# A nanobody against a YokE-like PH domain

This site asks a binder to handle two kinds of chemistry at once. A loop crowded with carboxylates, which are costly to take out of water, lies beside helices and a strand that expose nonpolar side chains. The target is a YokE-like PH domain-containing protein from the Terrabacteria group, and the binder is a nanobody. All structures and outcomes here are computed predictions, untested by experiment.

Target sequence: MTDIIYKKIKDFKKRYPATISWRLKAHSKVAAEHINDDEEVLYAFAAQKLPSVFNVTSTYAIVLTDKRILLAQKRLIFGYFYYTITPDMFNDLTLKMGLFWGKVIIDTVKETVCLTFISKSALREIETVLSKYMMQEKRQYETEITDEEHNKLKAELRDISENGEK

Starting nanobody: QVQLVESGGGMVQPGGSLRLSCAASGFLVLLHEMSWVRRAPGKGPEWVSSISPVSGDTLYADSVKGRFTISRDNAKNTLYLQMNSLKPEDTALYYCAKLSYTKRGESYDWGQGTQVTVSS

Folding the sequences together gives this model.
Amino acid sequence: MTDIIYKKIKDFKKRYPATISWRLKAHSKVAAEHINDDEEVLYAFAAQKLPSVFNVTSTYAIVLTDKRILLAQKRLIFGYFYYTITPDMFNDLTLKMGLFWGKVIIDTVKETVCLTFISKSALREIETVLSKYMMQEKRQYETEITDEEHNKLKAELRDISENGEK
Amino acid sequence: QVQLVESGGGMVQPGGSLRLSCAASGFLVLLHEMSWVRRAPGKGPEWVSSISPVSGDTLYADSVKGRFTISRDNAKNTLYLQMNSLKPEDTALYYCAKLSYTKRGESYDWGQGTQVTVSS
């Protein structure tokens, strides 16, 4: 799994070498350790994540799966960070083009995720991928909930029918 | 639910052209490596062409280079194979394939195929 994520991140960096990112295999390993056994990896890239007041910008692996978006980082000294965006958390996607680099801003119900120092030429690819992904996964997530509710109702109605009709 | 439905096959004379379509549902064609594979009568499966996820880089088997063109329409979630200058040896059942990666390894999803027959 680590090799698959790392390859996707390397391929992105090869297409967009102006993107500032480093220690890609280490971050890929953290992401791989948090992915479930039947979770499918669809897309991955690395970018600098804008930190809170006390953090310096640092590289994160951003991994899109069939279930969620993971952001993962291996710390320099010890430990790791990881963060998940599920389809129900997504509000909006904003791309900003600066003088030298671009930004991708993912607005969620919990917080705003800001990815920075991305090649300006990569913004169109990221917009296309994330927009389609978020729409597809949101529809699929809502469908799965509806199917579960529907199946629960079917089971309840079957129980009532068997007991009442006998 | 992953579903792949091939269409556009038929009978054509040598030198003719066909365009195959693969309508996909349950996943985004944009985010997966997609391939065309064919099976000629009495032979095993032969890889024909692939298109890379996202970047759209294409690869072709030597036997079809310059004659076949793989493409996709991400808005319609559909994969295509344009086949030109068809030869009798191109007669086969053509399948659309989706590649997936999980911790369990690589897996493929296939359609039922569409028949292409090239004869006089």

Numbering runs sequentially along each chain, with no antibody scheme. In the starting model, the binder's L28, L30 and L31 in CDR1 and V54 in CDR2 cover the target patch around L42, Y43, V129 and K132. CDR3 follows the acidic loop, where binder H32, K98 and S100 converge on target E40. Each candidate is made from the working design, the best so far.

## L28K

Against the starting design, L28K is predicted to be far worse. The CDR1 leucine rests against target K132 and Q136, whereas the lysine variant cannot be placed reliably. A likely reason is that a nonpolar contact gives way to a positive charge beside the target's own lysine. L28 stays.

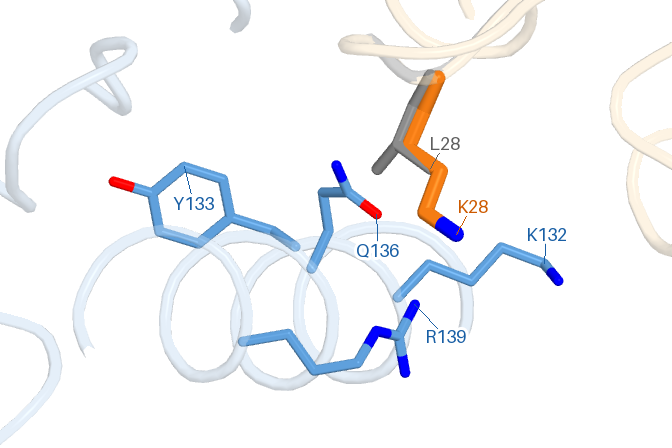
L28K laid onto the earlier pose, with the old side chain gray, the new one orange and target K132, Y133, Q136 and R139 blue. Here and below, any dashes link polar atoms that lie close in one sampled model; the description keeps to bonds found in a majority of the models.

## S107Y

Once S107Y is made, the binder is expected to grip about as tightly as the working design. Neither side chain at this CDR3 position keeps steady contact with the target. Binder Y101 loses its backbone hydrogen bond with target V41, at no evident cost. The serine is kept.

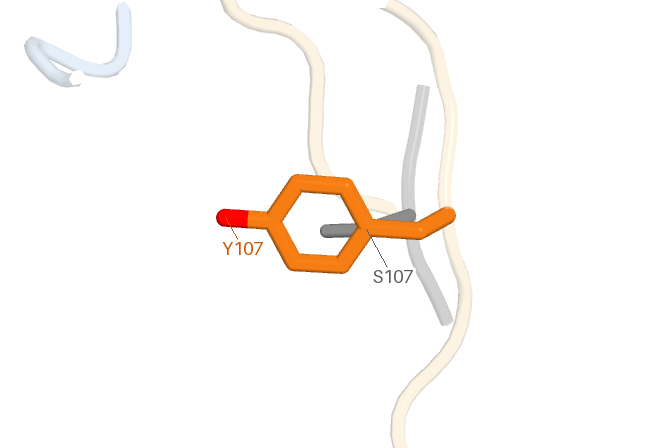
S107Y, with the old binder laid onto the new pose and no target residue near enough to draw.

## L30P

The predicted affinity of the L30P variant comes out behind the working design's. This CDR1 leucine touches target V129, and with proline the binding pose becomes uncertain. Proline shortens the side chain and restricts the backbone, and either could be responsible. The change is dropped.

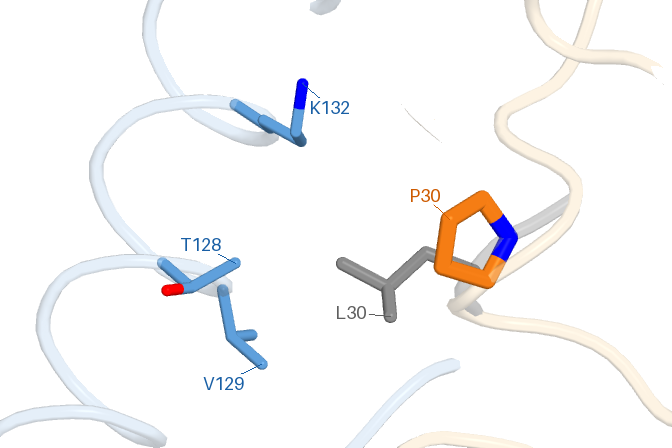
L30P laid onto the earlier pose, beside target T128, V129 and K132.

## L28S/L31R/V54T

Compared with the working design, L28S/L31R/V54T is computed to be much worse. Binder L28 normally meets target K132 and Q136, L31 meets L42 and V129, and V54 meets Y43, E125 and V129. With all three made more polar, no convincing pose emerges. The patch probably needs nonpolar cover, though no single change can be blamed. None is kept.

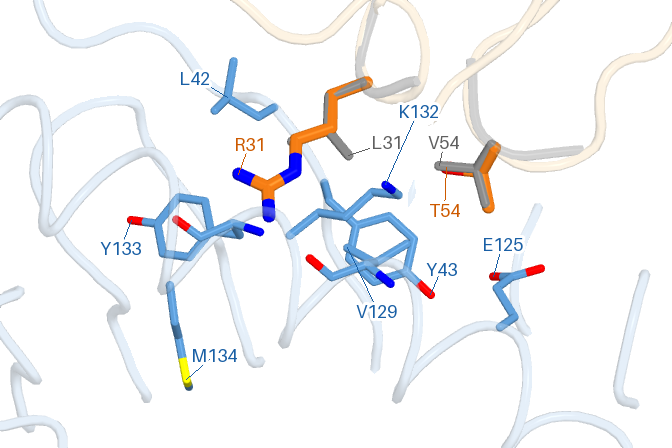
V54T and L31R laid onto the earlier pose, near target L42, Y43, E125 and V129.

## L31Q/Y101W/T102R

With L31Q/Y101W/T102R, the binder is predicted to hold far more loosely than the working design. These changes disturb both halves of the site: L31 on target L42 and V129, Y101 on target I4 and V41, and T102 along target D38, E39 and E40. The variant has no dependable pose, so I cannot separate lost hydrophobicity in CDR1 from added bulk in CDR3. All three are discarded.

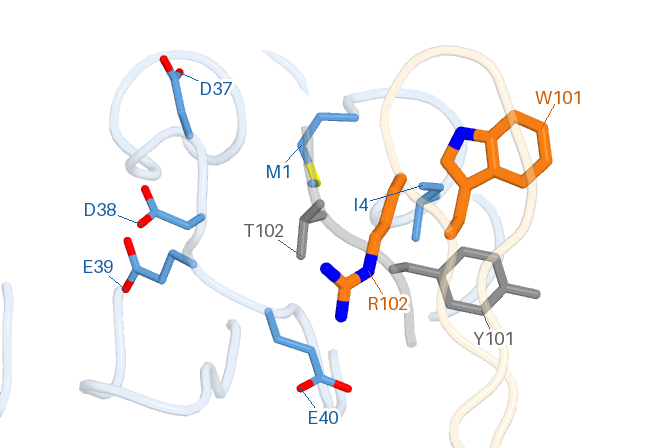
Y101W and T102R laid onto the earlier pose, with target M1, I4 and D37 through E40.

## Y101T

The modelled affinity of Y101T comes out ahead of the working design's. The CDR3 tyrosine lies against target I4 and pairs its backbone with target V41; threonine instead makes a hydrogen bond from its backbone to target E40. Binder R104 also gains contact with target D37, while binder S100 stops packing against E40. The smaller, beta-branched residue may let CDR3 settle more comfortably along the acidic loop. Y101T joins the working design.

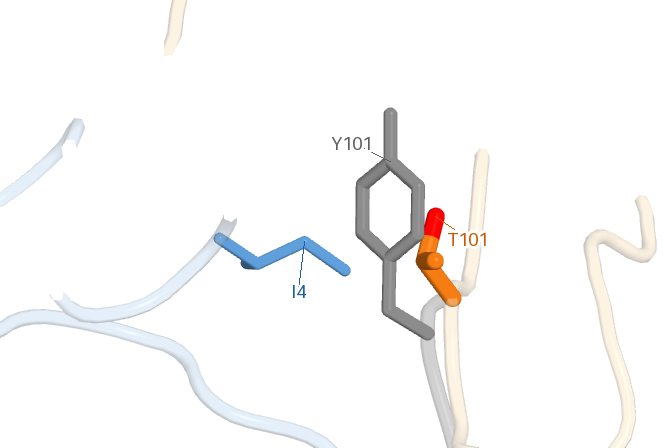
Y101T beside target I4, with the old binder laid onto the new pose.

## H32Y/S107Y/Y108T

Relative to the new working design, H32Y/S107Y/Y108T is predicted to be far worse. H32 in CDR1 hydrogen-bonds to target E40 and touches L42, while binder positions 107 and 108 have no steady target contact. The variant's pose is unresolved. Since S107Y alone was neutral earlier, I suspect crowding by Y32 or a change in CDR3 shape from Y108T. The set is dropped.

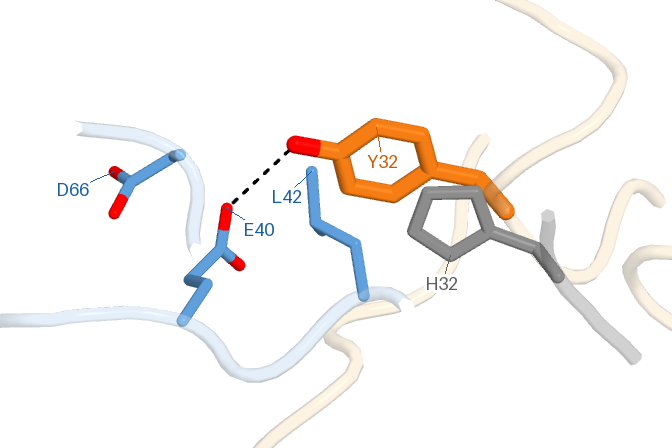
H32Y with target E40, L42 and D66.

## L31Y

Once L31Y is made, the predicted grip is about as tight as the working design's. The tyrosine keeps leucine's contact with target L42, packs against Y133 in place of V129, and hydrogen-bonds to the backbones of those two helix residues. Binder S55 reaches target R15, but binder L30 leaves V129. Gains and losses may cancel, and L31 remains.

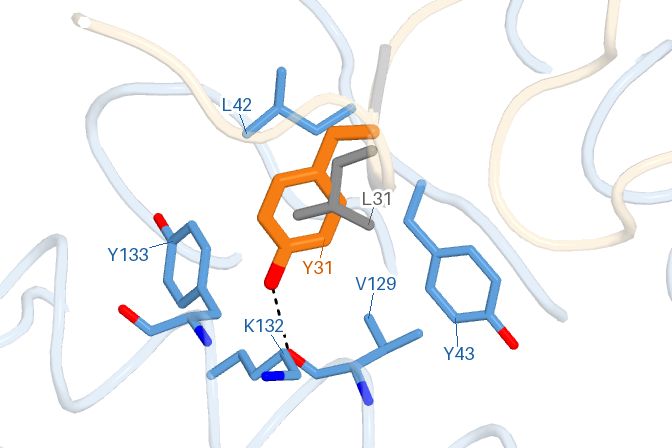
L31Y among target L42, Y43, V129, K132 and Y133.

## H32N

The computed affinity of H32N comes out even with the working design's. Asparagine only grazes target E40 and L42, giving up histidine's hydrogen bond, and binder T101 loses its bond to E40 too. These bonds seem to contribute little overall, perhaps because water replaces them readily. The change is not adopted.

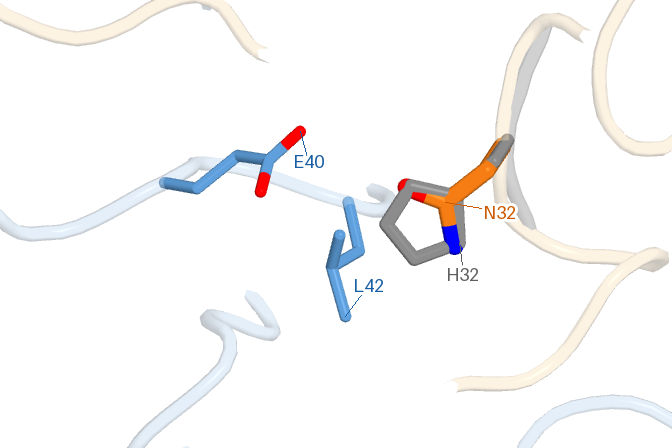
H32N beside target E40 and L42.

## T58P/T101V/R104K

Against the working design, T58P/T101V/R104K is predicted to be equivalent. Valine exchanges threonine's backbone bond to target E40 for contact with target I4, and lysine lies against target D37 as arginine does. Position 58 in CDR2 has no steady target contact either way. The CDR3 changes preserve shape at 101 and charge at 104, which may explain the tolerance. None is carried forward.

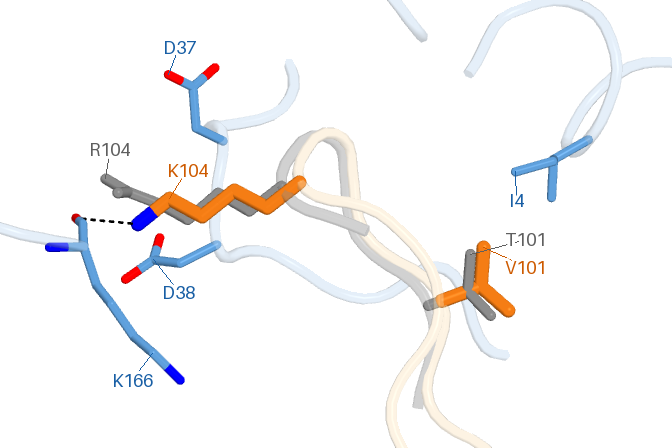
T101V and R104K with target I4, D37, D38 and K166.

## R104Y

With R104Y, the binder is expected to grip much more loosely than the working design. The CDR3 arginine sits against target D37, and the tyrosine variant finds no reliable pose. Given that lysine was tolerated in the previous candidate, positive charge beside the target's D37 and D38 is probably what matters. R104 stays.

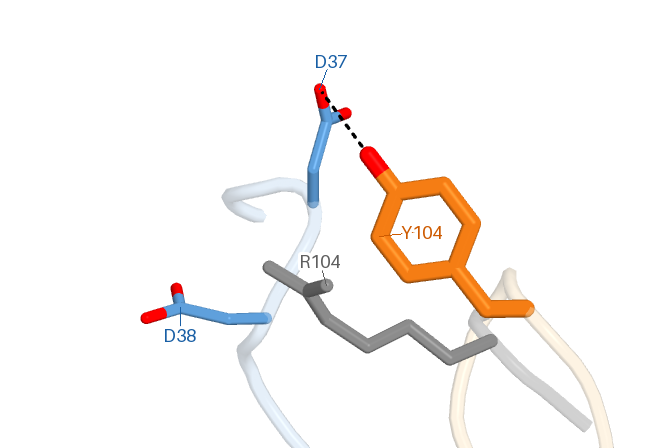
R104Y beside target D37 and D38.

## S52K/S55T/T101I

The predicted affinity of S52K/S55T/T101I comes out ahead of the working design's. In CDR2, T55 reaches target R15, which serine did not steadily touch, while position 52 stays out of steady contact. In CDR3, isoleucine trades the backbone bond to target E40 for packing against target I4. Extra nonpolar surface at 55 and 101 could explain the gain, but no change is isolated, and valine reached I4 in a candidate that only broke even. All three enter the working design.

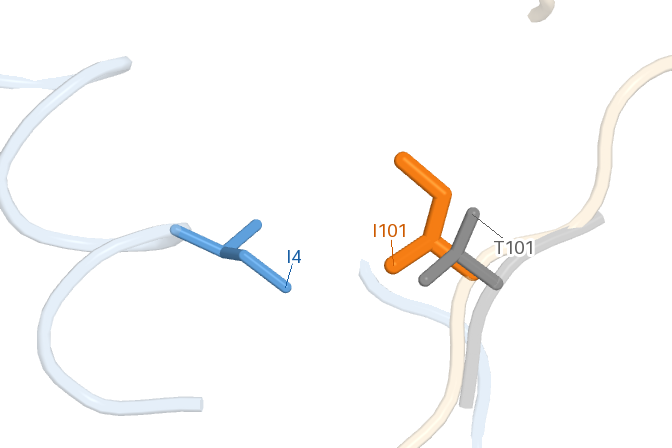
T101I beside target I4.

## K98Y/I101H/T102M

Next to this working design, K98Y/I101H/T102M is modelled as far worse. Tyrosine removes the CDR3 salt bridge from K98 to target E40. Histidine loses target I4, despite gaining a backbone bond with V41, and methionine merely brushes the acidic loop that T102 fits against. Binder S100 also loses its bond to E40, and binder K103 loses contacts with target A32 and I35. CDR3 appears to loosen broadly, and a new contact from binder L30 to target T128 does not compensate. The changes are rejected.

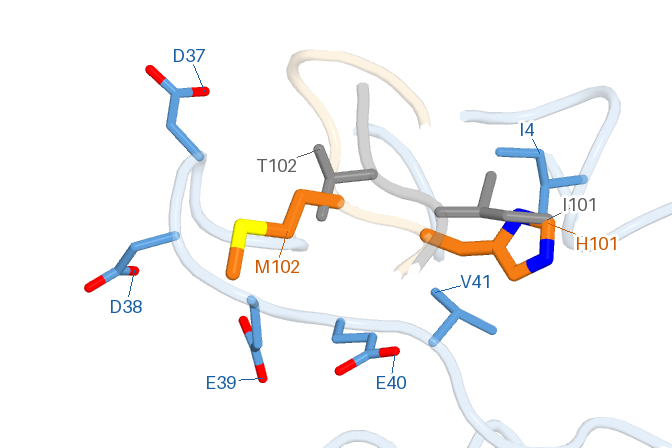
T102M and I101H with target I4 and D37 through V41, the old binder laid onto the new pose.

## S100N/I101V/K103P

Once S100N/I101V/K103P is made, the binder is predicted to hold more loosely than the working design. K103 hydrogen-bonds to the target backbone at A32, I35 and D37. Proline still nestles there but, having neither an amino group nor a backbone NH, makes none of those bonds. N100 touches target E40 without serine's hydrogen bond, and binder T102 loses target D38. V101 retains target I4 and adds a backbone bond with V41. Proline is my main suspect, although it is not tested alone. The working design stands.

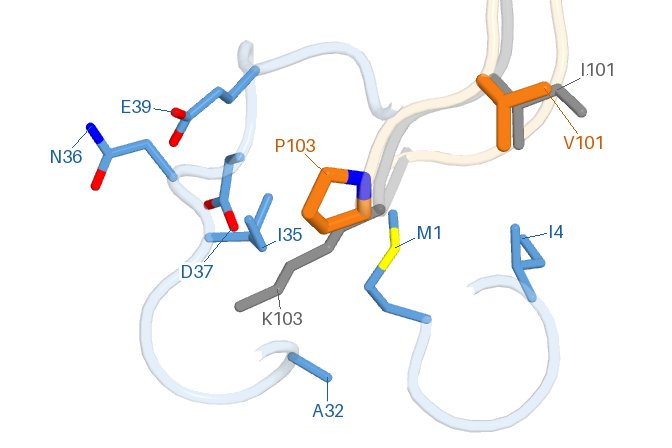
K103P and I101V near target M1, I4, A32, I35, N36 and D37.

## H32S/P53S/S100R

Set against the working design, the computed affinity of H32S/P53S/S100R comes out ahead. R100 gives up serine's hydrogen bond to target E40, lying against that residue and bonding to the backbone of target D38. S32 relinquishes histidine's contacts with target E40 and L42, and position 53 in CDR2 has no steady contact before or after. Binder L30 gains target T128, and binder I101 pairs its backbone with target V41. A long cationic side chain plausibly suits the acidic loop, though the two new serines may contribute. All three are kept.

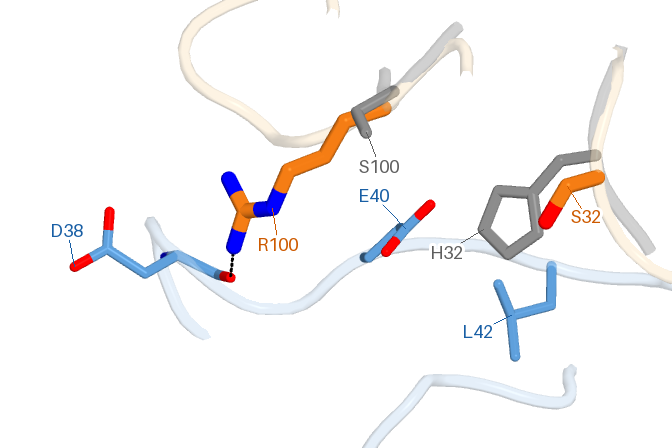
S100R and H32S with target D38, E40 and L42.

## The resulting design

The best design overall carries H32S/S52K/P53S/S55T/S100R/Y101I and is predicted to bind far better than the start, with moderate confidence in the modelled interface.

Final sequence: QVQLVESGGGMVQPGGSLRLSCAASGFLVLLSEMSWVRRAPGKGPEWVSSIKSVTGDTLYADSVKGRFTISRDNAKNTLYLQMNSLKPEDTALYYCAKLRITKRGESYDWGQGTQVTVSS

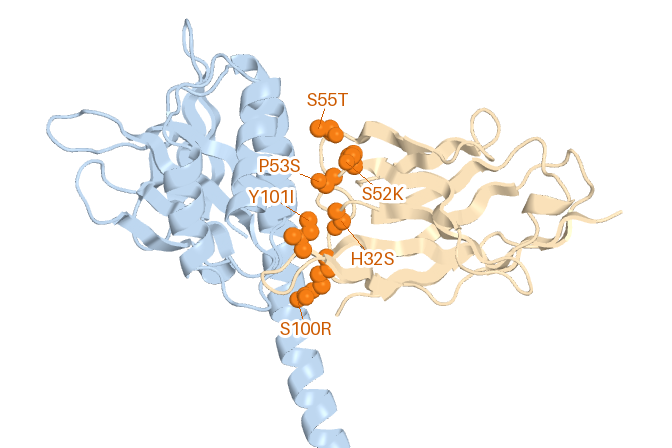
The final complex, with the target pale blue, the binder pale orange and side chains that differ from the start as orange spheres.

## What this target wants

On the helices and strand, the predictions favor nonpolar cover from binder L28, L30, L31 and V54, with tyrosine tolerated at 31. Binder T55 extends the interface to target R15.

Along the acidic loop, they favor a positively charged CDR3. In the final model, binder K98 and R104 form salt bridges with target E40 and D38 respectively, while binder R100 and K103 hydrogen-bond to the target backbone. Between them, the favored residues are beta-branched: I101 against target I4, and T102 along the loop. Binder position 32 can be small and need not bond to the target.

The predictions argue directly against lysine at 28, proline at 30 and tyrosine at 104. Less certainly, because the changes came in groups, they also disfavor making the nonpolar cluster polar, placing bulky residues at 32 or 102, and giving up the lysines at 98 and 103.